The starting design is a 94-residue minibinder set against a cupin domain-containing protein from Eubacteriales.

Target: MDIIKNKDIIPSICEKCHDGEGTLLCKSLLTDLCCETLNFMHSDYMPAGVSIGLHKHEGNEEIYYLVSGKGIITCDDKEYEMKAGDISICRIGHSHAFKATDDCILIVIGSKWGEKL

Starting design: GDDDDDFYYVVQIRKKKKKKKDKKKISKSDVISAKDFLKDRADDLYFGPESSKVFAIFKSKKKAEKARKNYDNDDSELMMAKFKKKNLERFLKQ

In silico complex, binder last:
């Protein structure tokens, strides 16, 4: 049984994530080494104006859970507003992007490669 | 720039860009060197040699820039970014 203490995780600086704008901080909460079906879980601090650029998931899916703040999620060619508590899922074969419009904390969870249902 | 009381300047070690394919992570010795260099210069320091991470906080932009400029290593360099103090503190304490 593993207990991960968020406060003990040292962040990494990520500049222009997926060719987005600005700089975010990322805490790698879970990695593929500690998970059987998940690839990772991150907590990202994204100041207003920072973005994760549009990118496609070829063989895995990703969840964005917005813990605090507000932003715009791009799902393929459409944009939607997200506020605290909202969740976006990008399924296999689809693309997504996220732009923080307020200072955000965003949880990102990615699966290992799987088959589209 | 500004030494605004609302901001911290974060400094972290990263691997220098090389002309050839480079997939190696920053060595433990480089992480220790950065930690030793930063511990007497930064206002706060987070150190994880097993995770190959050093994360330093400066209240002064000028001190952070001076540290980045004066750090001399063949394979690694310091990078700097600016974050709001309250948001950074909240994120670190999550």
């Amino acid at each position: 049984m593993d207990i991960i203490k968020n406060k003990d995780i040292i962040p990494s600086i990520c500049e222009k994530c997926h060719d987005g704008e600005g700089t975010l901080l990322c805490k790698s909460l879970l990695t593929d080494l500690c998970c059987e079906t998940l690839n990772f879980m991150h907590s990202d601090y994204m100041p207003a104006g920072v973005s994760i650029g549009l990118h496609k998931h070829e063989g895995n899916e990703e969840i964005y859970y917005l813990v605090s703040g507000k932003g715009i999620i791009t799902c393929d060619d459409k944009e939607y507003e997200m506020k605290a508590g909202d969740i976006s899922i990008c399924r296999i074969g689809h693309s997504h992007a996220f732009k923080a419009t307020d200072d955000c904390i965003l949880i990102v969870i990615g699966s290992k490669w799987g088959e589209k249902l | 720039g500004d030494d605004d009381d609302d901001f911290y300047y974060v400094v972290q070690i990263r691997k220098k860009k090389k002309k050839k394919k480079d997939k190696k992570k920053i060595s433990k010795s480089d992480v220790i060197s950065a930690k030793d260099f930063l511990k007497d210069r930064a206002d706060d320091l987070y150190f994880g040699p097993e995770s190959s991470k050093v994360f330093a906080i400066f209240k002064s932009k000028k001190k952070a820039e001076k540290a980045r400029k004066n750090y001399d290593n063949d394979d690694s360099e310091l990078m700097m970014a600016k974050f709001k103090k309250k948001n950074l503190e909240r994120f670190l304490k999550q």

The binder lays its strands over the target's Ile10 to Glu15. Binder Val10, Gln12, Met79 and Ala81 surround target Ile13, binder Lys53 hydrogen-bonds to target Ile10 and Ser12, and binder Arg14 pairs with target Glu15. Binder Phe55, Phe83 and the third helix cover an adjoining surface around target Pro11, Leu25 and Tyr45. All structures and outcomes here come from computer prediction, and none is measured.

## Variant 1

Q: What do F83S, in the fourth strand, and Q94M, at the binder's tail, do to the starting design?

A: The calculation strongly disfavors them. Phe83 packs against target Leu24, Leu25, Tyr45 and Pro47, whereas the small, polar serine only grazes Tyr45. Met94 reaches target Ile105 but gives up glutamine's hydrogen bond to Asn6, and binder Lys84 loses its salt bridge to target Asp103. Uncovering the hydrophobic patch is a plausible cost, though neither mutation is tested alone.

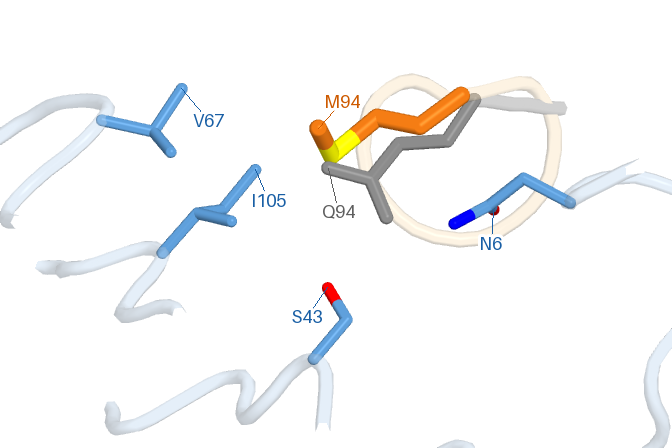
Q94M, with the old side chain gray, the new one orange, and target residues including Asn6 and Ile105 blue. Here and below, any dashes link polar atoms that lie close in one sampled model; the discussion ignores those that don't recur across predictions.

## Variant 2

Q: How does K84R fare alongside F91A in the third helix?

A: This variant ranks far lower. Phe91 lies against target Pro11, Leu25, Lys27 and Ser43 to Tyr45, while alanine keeps only Tyr45. Arg84, although still positive, does not hold the salt bridge to target Asp103. Either loss could matter.

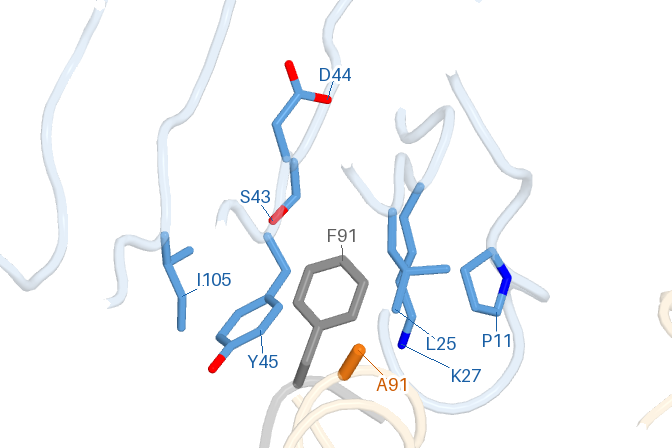
F91A among target Pro11, Leu25, Lys27 and Tyr45.

## Variant 3

Q: What happens with G48W, in the second strand, and F83V?

A: The pair is expected to hurt badly. Trp48 adds packing on target Ile10 and Pro11, but Val83 retains only Leu25 from phenylalanine's patch. Hydrogen bonds from binder Gln12 to target Pro11 and binder Lys53 to target Ser12 also vanish. Valine may be too short, or tryptophan may disturb its neighbors.

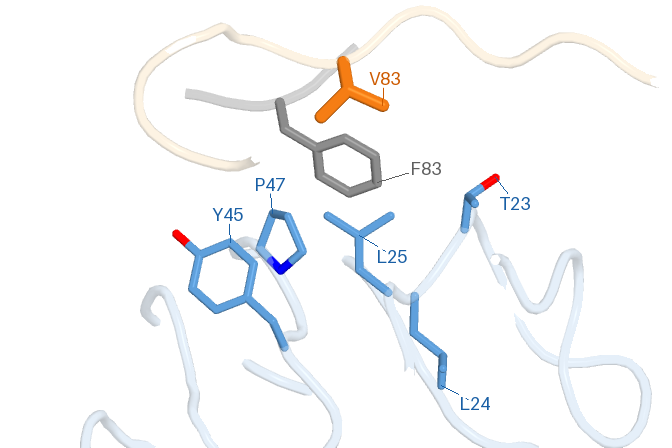
F83V beside target Leu24, Leu25, Tyr45 and Pro47.

## Variant 4

Q: How do Y46E, in the second strand, and Q94H compare with the start?

A: They rank lower. Tyr46 only brushes target Ile10, and glutamate finds no lasting partner. His94 trades the hydrogen bond to target Asn6 for glancing contacts. Binder Arg14 also loses target Glu15, and binder Lys53 loosens from target Ile10 and Ser12, so the cost may lie partly away from the mutated sites.

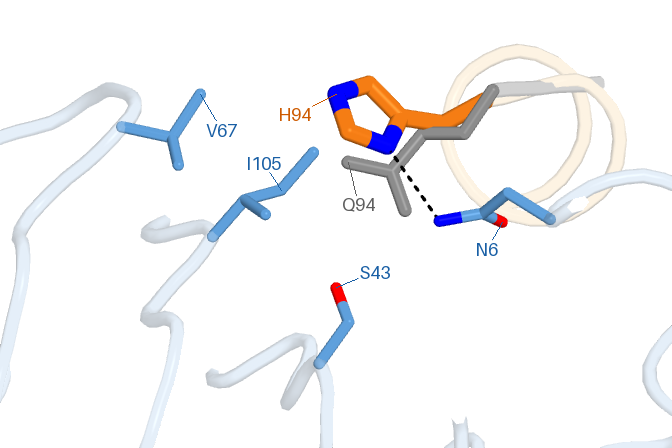
Q94H near target Asn6, Ser43, Val67 and Ile105.

## Variant 5

Q: What follows from placing leucine in both the fourth strand and the third helix, with A81L and F91L?

A: The result is computed to be very unfavorable. The binder cannot be placed reliably, so the new contacts are unknown. Leucine might crowd the spot where Ala81 meets target Ile13, or fail to replace the broad ring of Phe91.

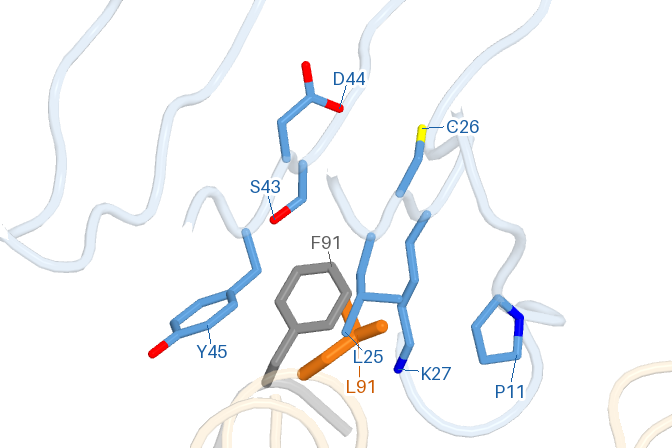
F91L with target Pro11, Leu25, Lys27 and Tyr45.

## Variant 6

Q: What about F83M with L92F, both hydrophobic exchanges?

A: They are heavily disfavored by the calculation. Again the binder's position is too uncertain to read contacts. Originally Phe83 covers the patch around target Leu25 and Tyr45, and Leu92 rests on target Pro11. The outcome suggests that shape matters as well as hydrophobicity at one or both sites.

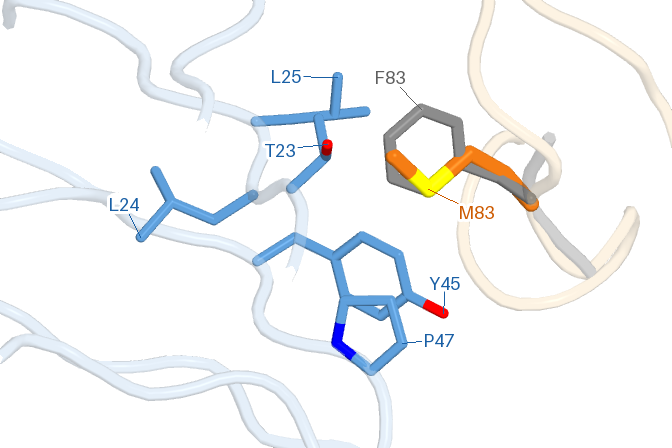
F83M with target Leu24, Leu25, Tyr45 and Pro47.

## Variant 7

Q: How does the third helix respond to F91N and L92R?

A: The design ranks much lower. Asn91 keeps target Leu25, Tyr45 and the backbone hydrogen bond to Lys27, but covers less than phenylalanine. Arg92 only skims target Pro11, loses leucine's backbone bond to Lys27, and brings positive charge near target Lys7 and Lys27. Binder Lys84 and Asn87 both let go of target Asp103. These polar replacements probably suit the nonpolar surface poorly.

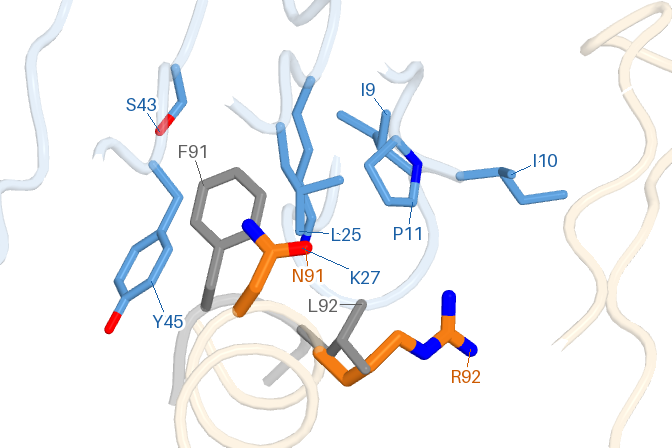
F91N and L92R near target Pro11, Leu25, Lys27 and Tyr45.

## Variant 8

Q: What is the effect of S51Q, in a loop, together with F91Y?

A: The calculation strongly favors this variant, which becomes the best design so far. Ser51 hardly reaches target Ile10, whereas the longer glutamine packs against it and hydrogen-bonds to the backbone of Asp8 and Ile10. Tyr91 preserves most of phenylalanine's packing and adds hydrogen bonds to the backbone of target Lys27 and Ser43. Both mutations appear to satisfy exposed backbone groups without sacrificing cover, though their shares cannot be separated.

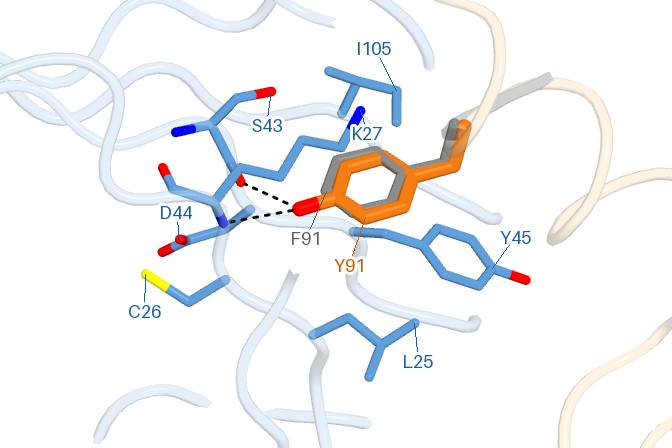
F91Y among target Leu25, Lys27, Ser43 and Tyr45.

## Variant 9

Q: With Gln51 and Tyr91 in place, what do F47Y, in the second strand, and N87P, in the third helix, do?

A: They are expected to help, and both are carried forward in the best design so far. Tyr47, like phenylalanine, merely brushes target Ile10. Pro87 still packs on target Tyr45 but drops asparagine's hydrogen bonds to Tyr45 and Asp103. Binder Gln51 gains target Ile9, while binder Lys53 loses its bond to the Ile10 backbone. These contacts do not readily explain the gain, although proline might stiffen the start of the helix.

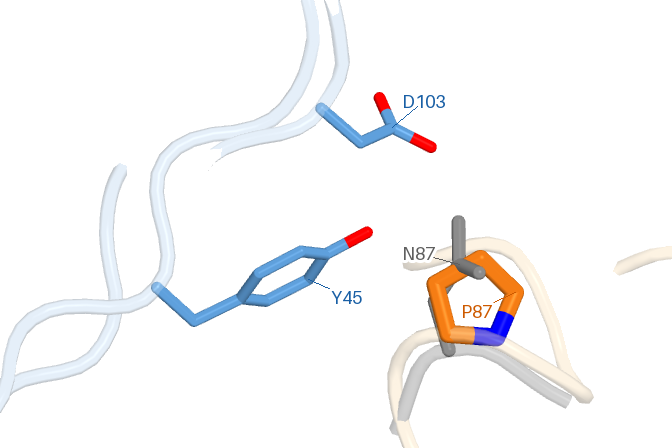
N87P beside target Tyr45 and Asp103.

## Variant 10

Q: How does this four-mutation design take Y46R and M79V?

A: It ranks far lower with them. Arg46 packs on target Ile10 where tyrosine only grazes it, but Val79 withdraws from target Ile13 and Glu15, which methionine covers. Binder Gln51 loses its backbone bonds to target Asp8 and Ile10, perhaps the more important change.

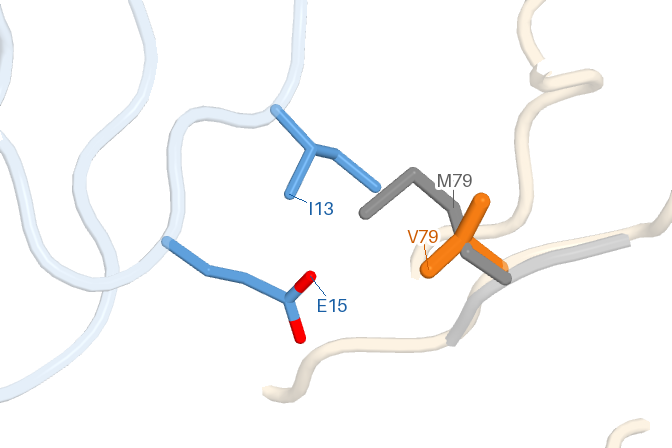
M79V beside target Ile13 and Glu15.

## Variant 11

Q: What comes of K25P and I26A in a binder loop?

A: The ranking is essentially unchanged, and the mutations are not kept. Neither position holds a steady contact with the target before or after. Binder Lys53 regains its bond to the target's Ile10 backbone without evident benefit.

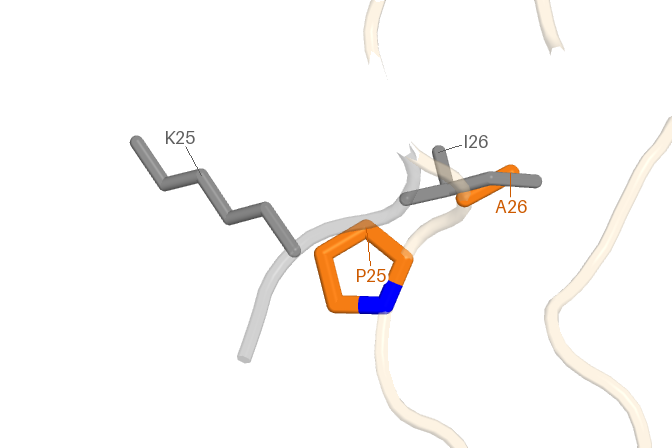
K25P and I26A, with the old binder laid onto the new pose and no target residue close enough to draw.

## Variant 12

Q: What if F55L, in the third strand, accompanies M79V?

A: The combination is computed to be highly unfavorable. Phe55 packs on target Pro11 and Leu25, but leucine holds neither. Val79 keeps target Ile13 and loses Glu15. New backbone bonds form to target Pro11 and Ser12, while binder Gln12 releases Pro11 and binder Gln51 releases Asp8. Losing the ring may let the strands settle differently.

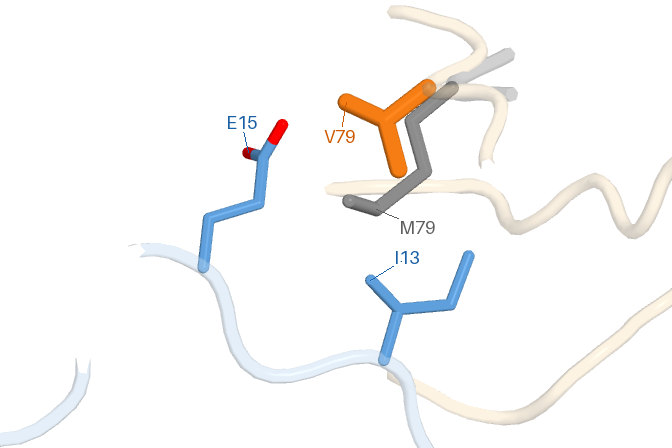
M79V with target Ile13 and Glu15.

## Variant 13

Q: And if M79V is paired with D4E, near the binder's beginning?

A: The calculation is roughly indifferent, so neither is adopted. Position 4 stays off the interface, Val79 only grazes target Ile13, and binder Gln94 gains a hydrogen bond to target Ser43. Methionine's packing therefore seems dispensable here, pointing to F55L, or its combination with valine, as the problem in variant 12.

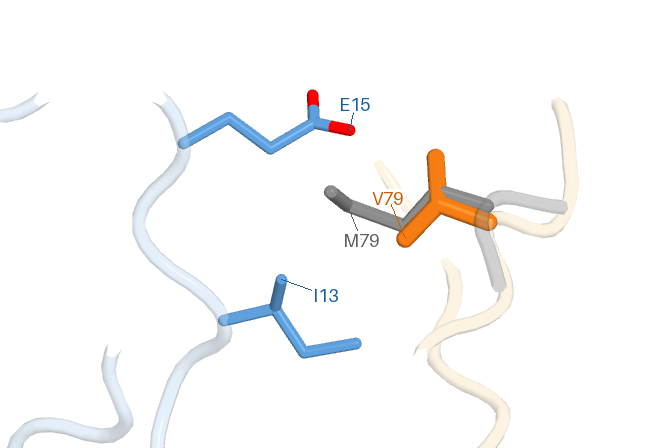
M79V near target Ile13 and Glu15.

## Variant 14

Q: What do I32K, in the first helix, and E89L, in the third, change?

A: They are expected neither to help nor to hurt much, and are left behind. Both alter charge, but neither site steadily touches the target with either side chain, which probably explains the tolerance.

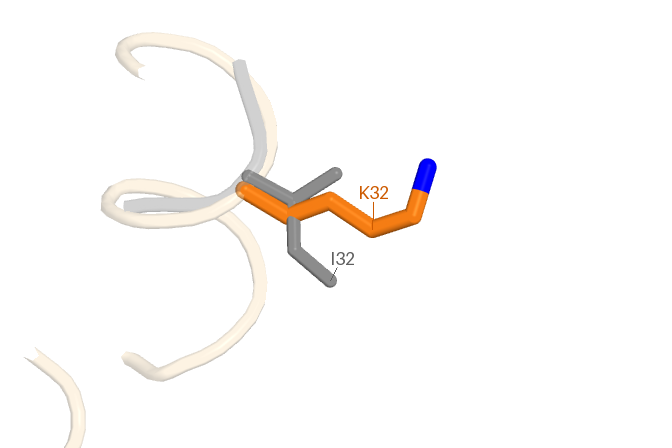
I32K, with no target residue close enough to draw.

## Variant 15

Q: How does I32K do when joined by Y46R?

A: It ranks about level with the best design so far, which stays. Lys32 remains away from the target, and Arg46 again packs on target Ile10. Binder Gln51 loses target Ile9 but keeps its hydrogen bonds. Since Y46R and M79V are each tolerated with other partners, the drop in variant 10 may arise from their combination.

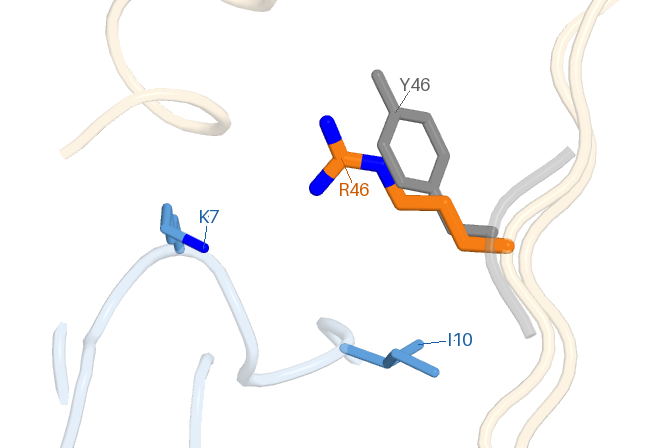
Y46R near target Lys7 and Ile10.

## Variant 16

Q: What results from K53W, in the third strand, and Y91L?

A: The calculation disfavors them by a wide margin. Trp53 loses lysine's hydrogen bond to target Ser12 and scarcely meets Ile10. Leu91 retains target Leu25 and Lys27 but forfeits the ring's wider packing and the hydroxyl's hydrogen bonding. Binder Gln51 also loses its backbone bonds. Both sites give up contacts, so neither can be singled out.

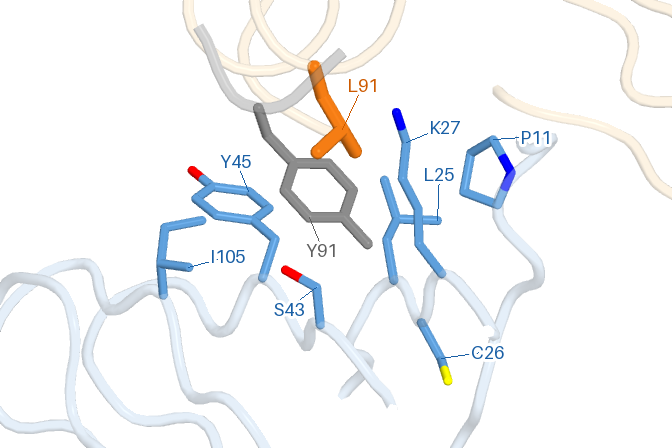
Y91L among target Leu25, Lys27, Ser43 and Tyr45.

## The final design

The best overall is variant 9, carrying F47Y, S51Q, N87P and F91Y. It ranks far higher than the start, and its interface is predicted with confidence.

Final design: GDDDDDFYYVVQIRKKKKKKKDKKKISKSDVISAKDFLKDRADDLYYGPEQSKVFAIFKSKKKAEKARKNYDNDDSELMMAKFKKKPLERYLKQ

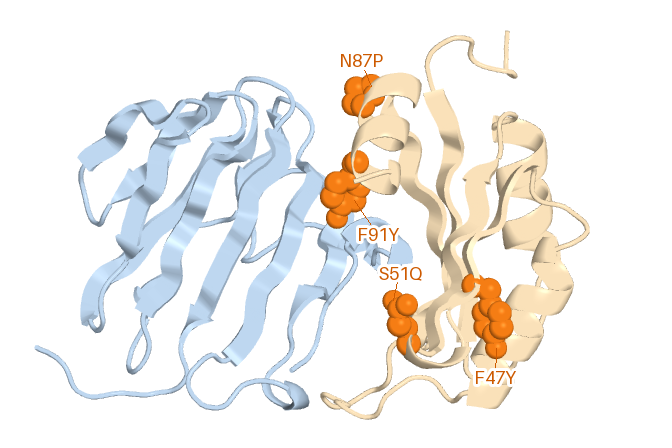
The final complex, with the target pale blue, the binder pale orange, and side chains that differ from the start as orange spheres.

## What this target wants

The predictions favor aromatic cover over target Pro11, Leu25 and Tyr45, supplied by binder Phe55, Phe83 and Tyr91, with Leu92 alongside. Every variant that removes one of those rings ranks far lower, though always with a second mutation present. They also favor polar groups that reach the target's backbone: Tyr91 toward Lys27 and Ser43, Gln51 toward Asp8 and Ile10, and Gln12 toward Pro11 and Ile13.

The best design also keeps binder Lys53 on target Ser12, binder Arg14 on target Glu15, and small Ala81 beside target Ile13. Proline suits position 87 despite the lost hydrogen bonds. Positions 46 and 79 allow some change, and the changes tried away from the interface make little difference.

The calculations argue against smaller or nonaromatic side chains at 55, 83 and 91, and against combinations that dislodge Gln51. More tentatively, they caution against added bulk at 53, 81 or 92.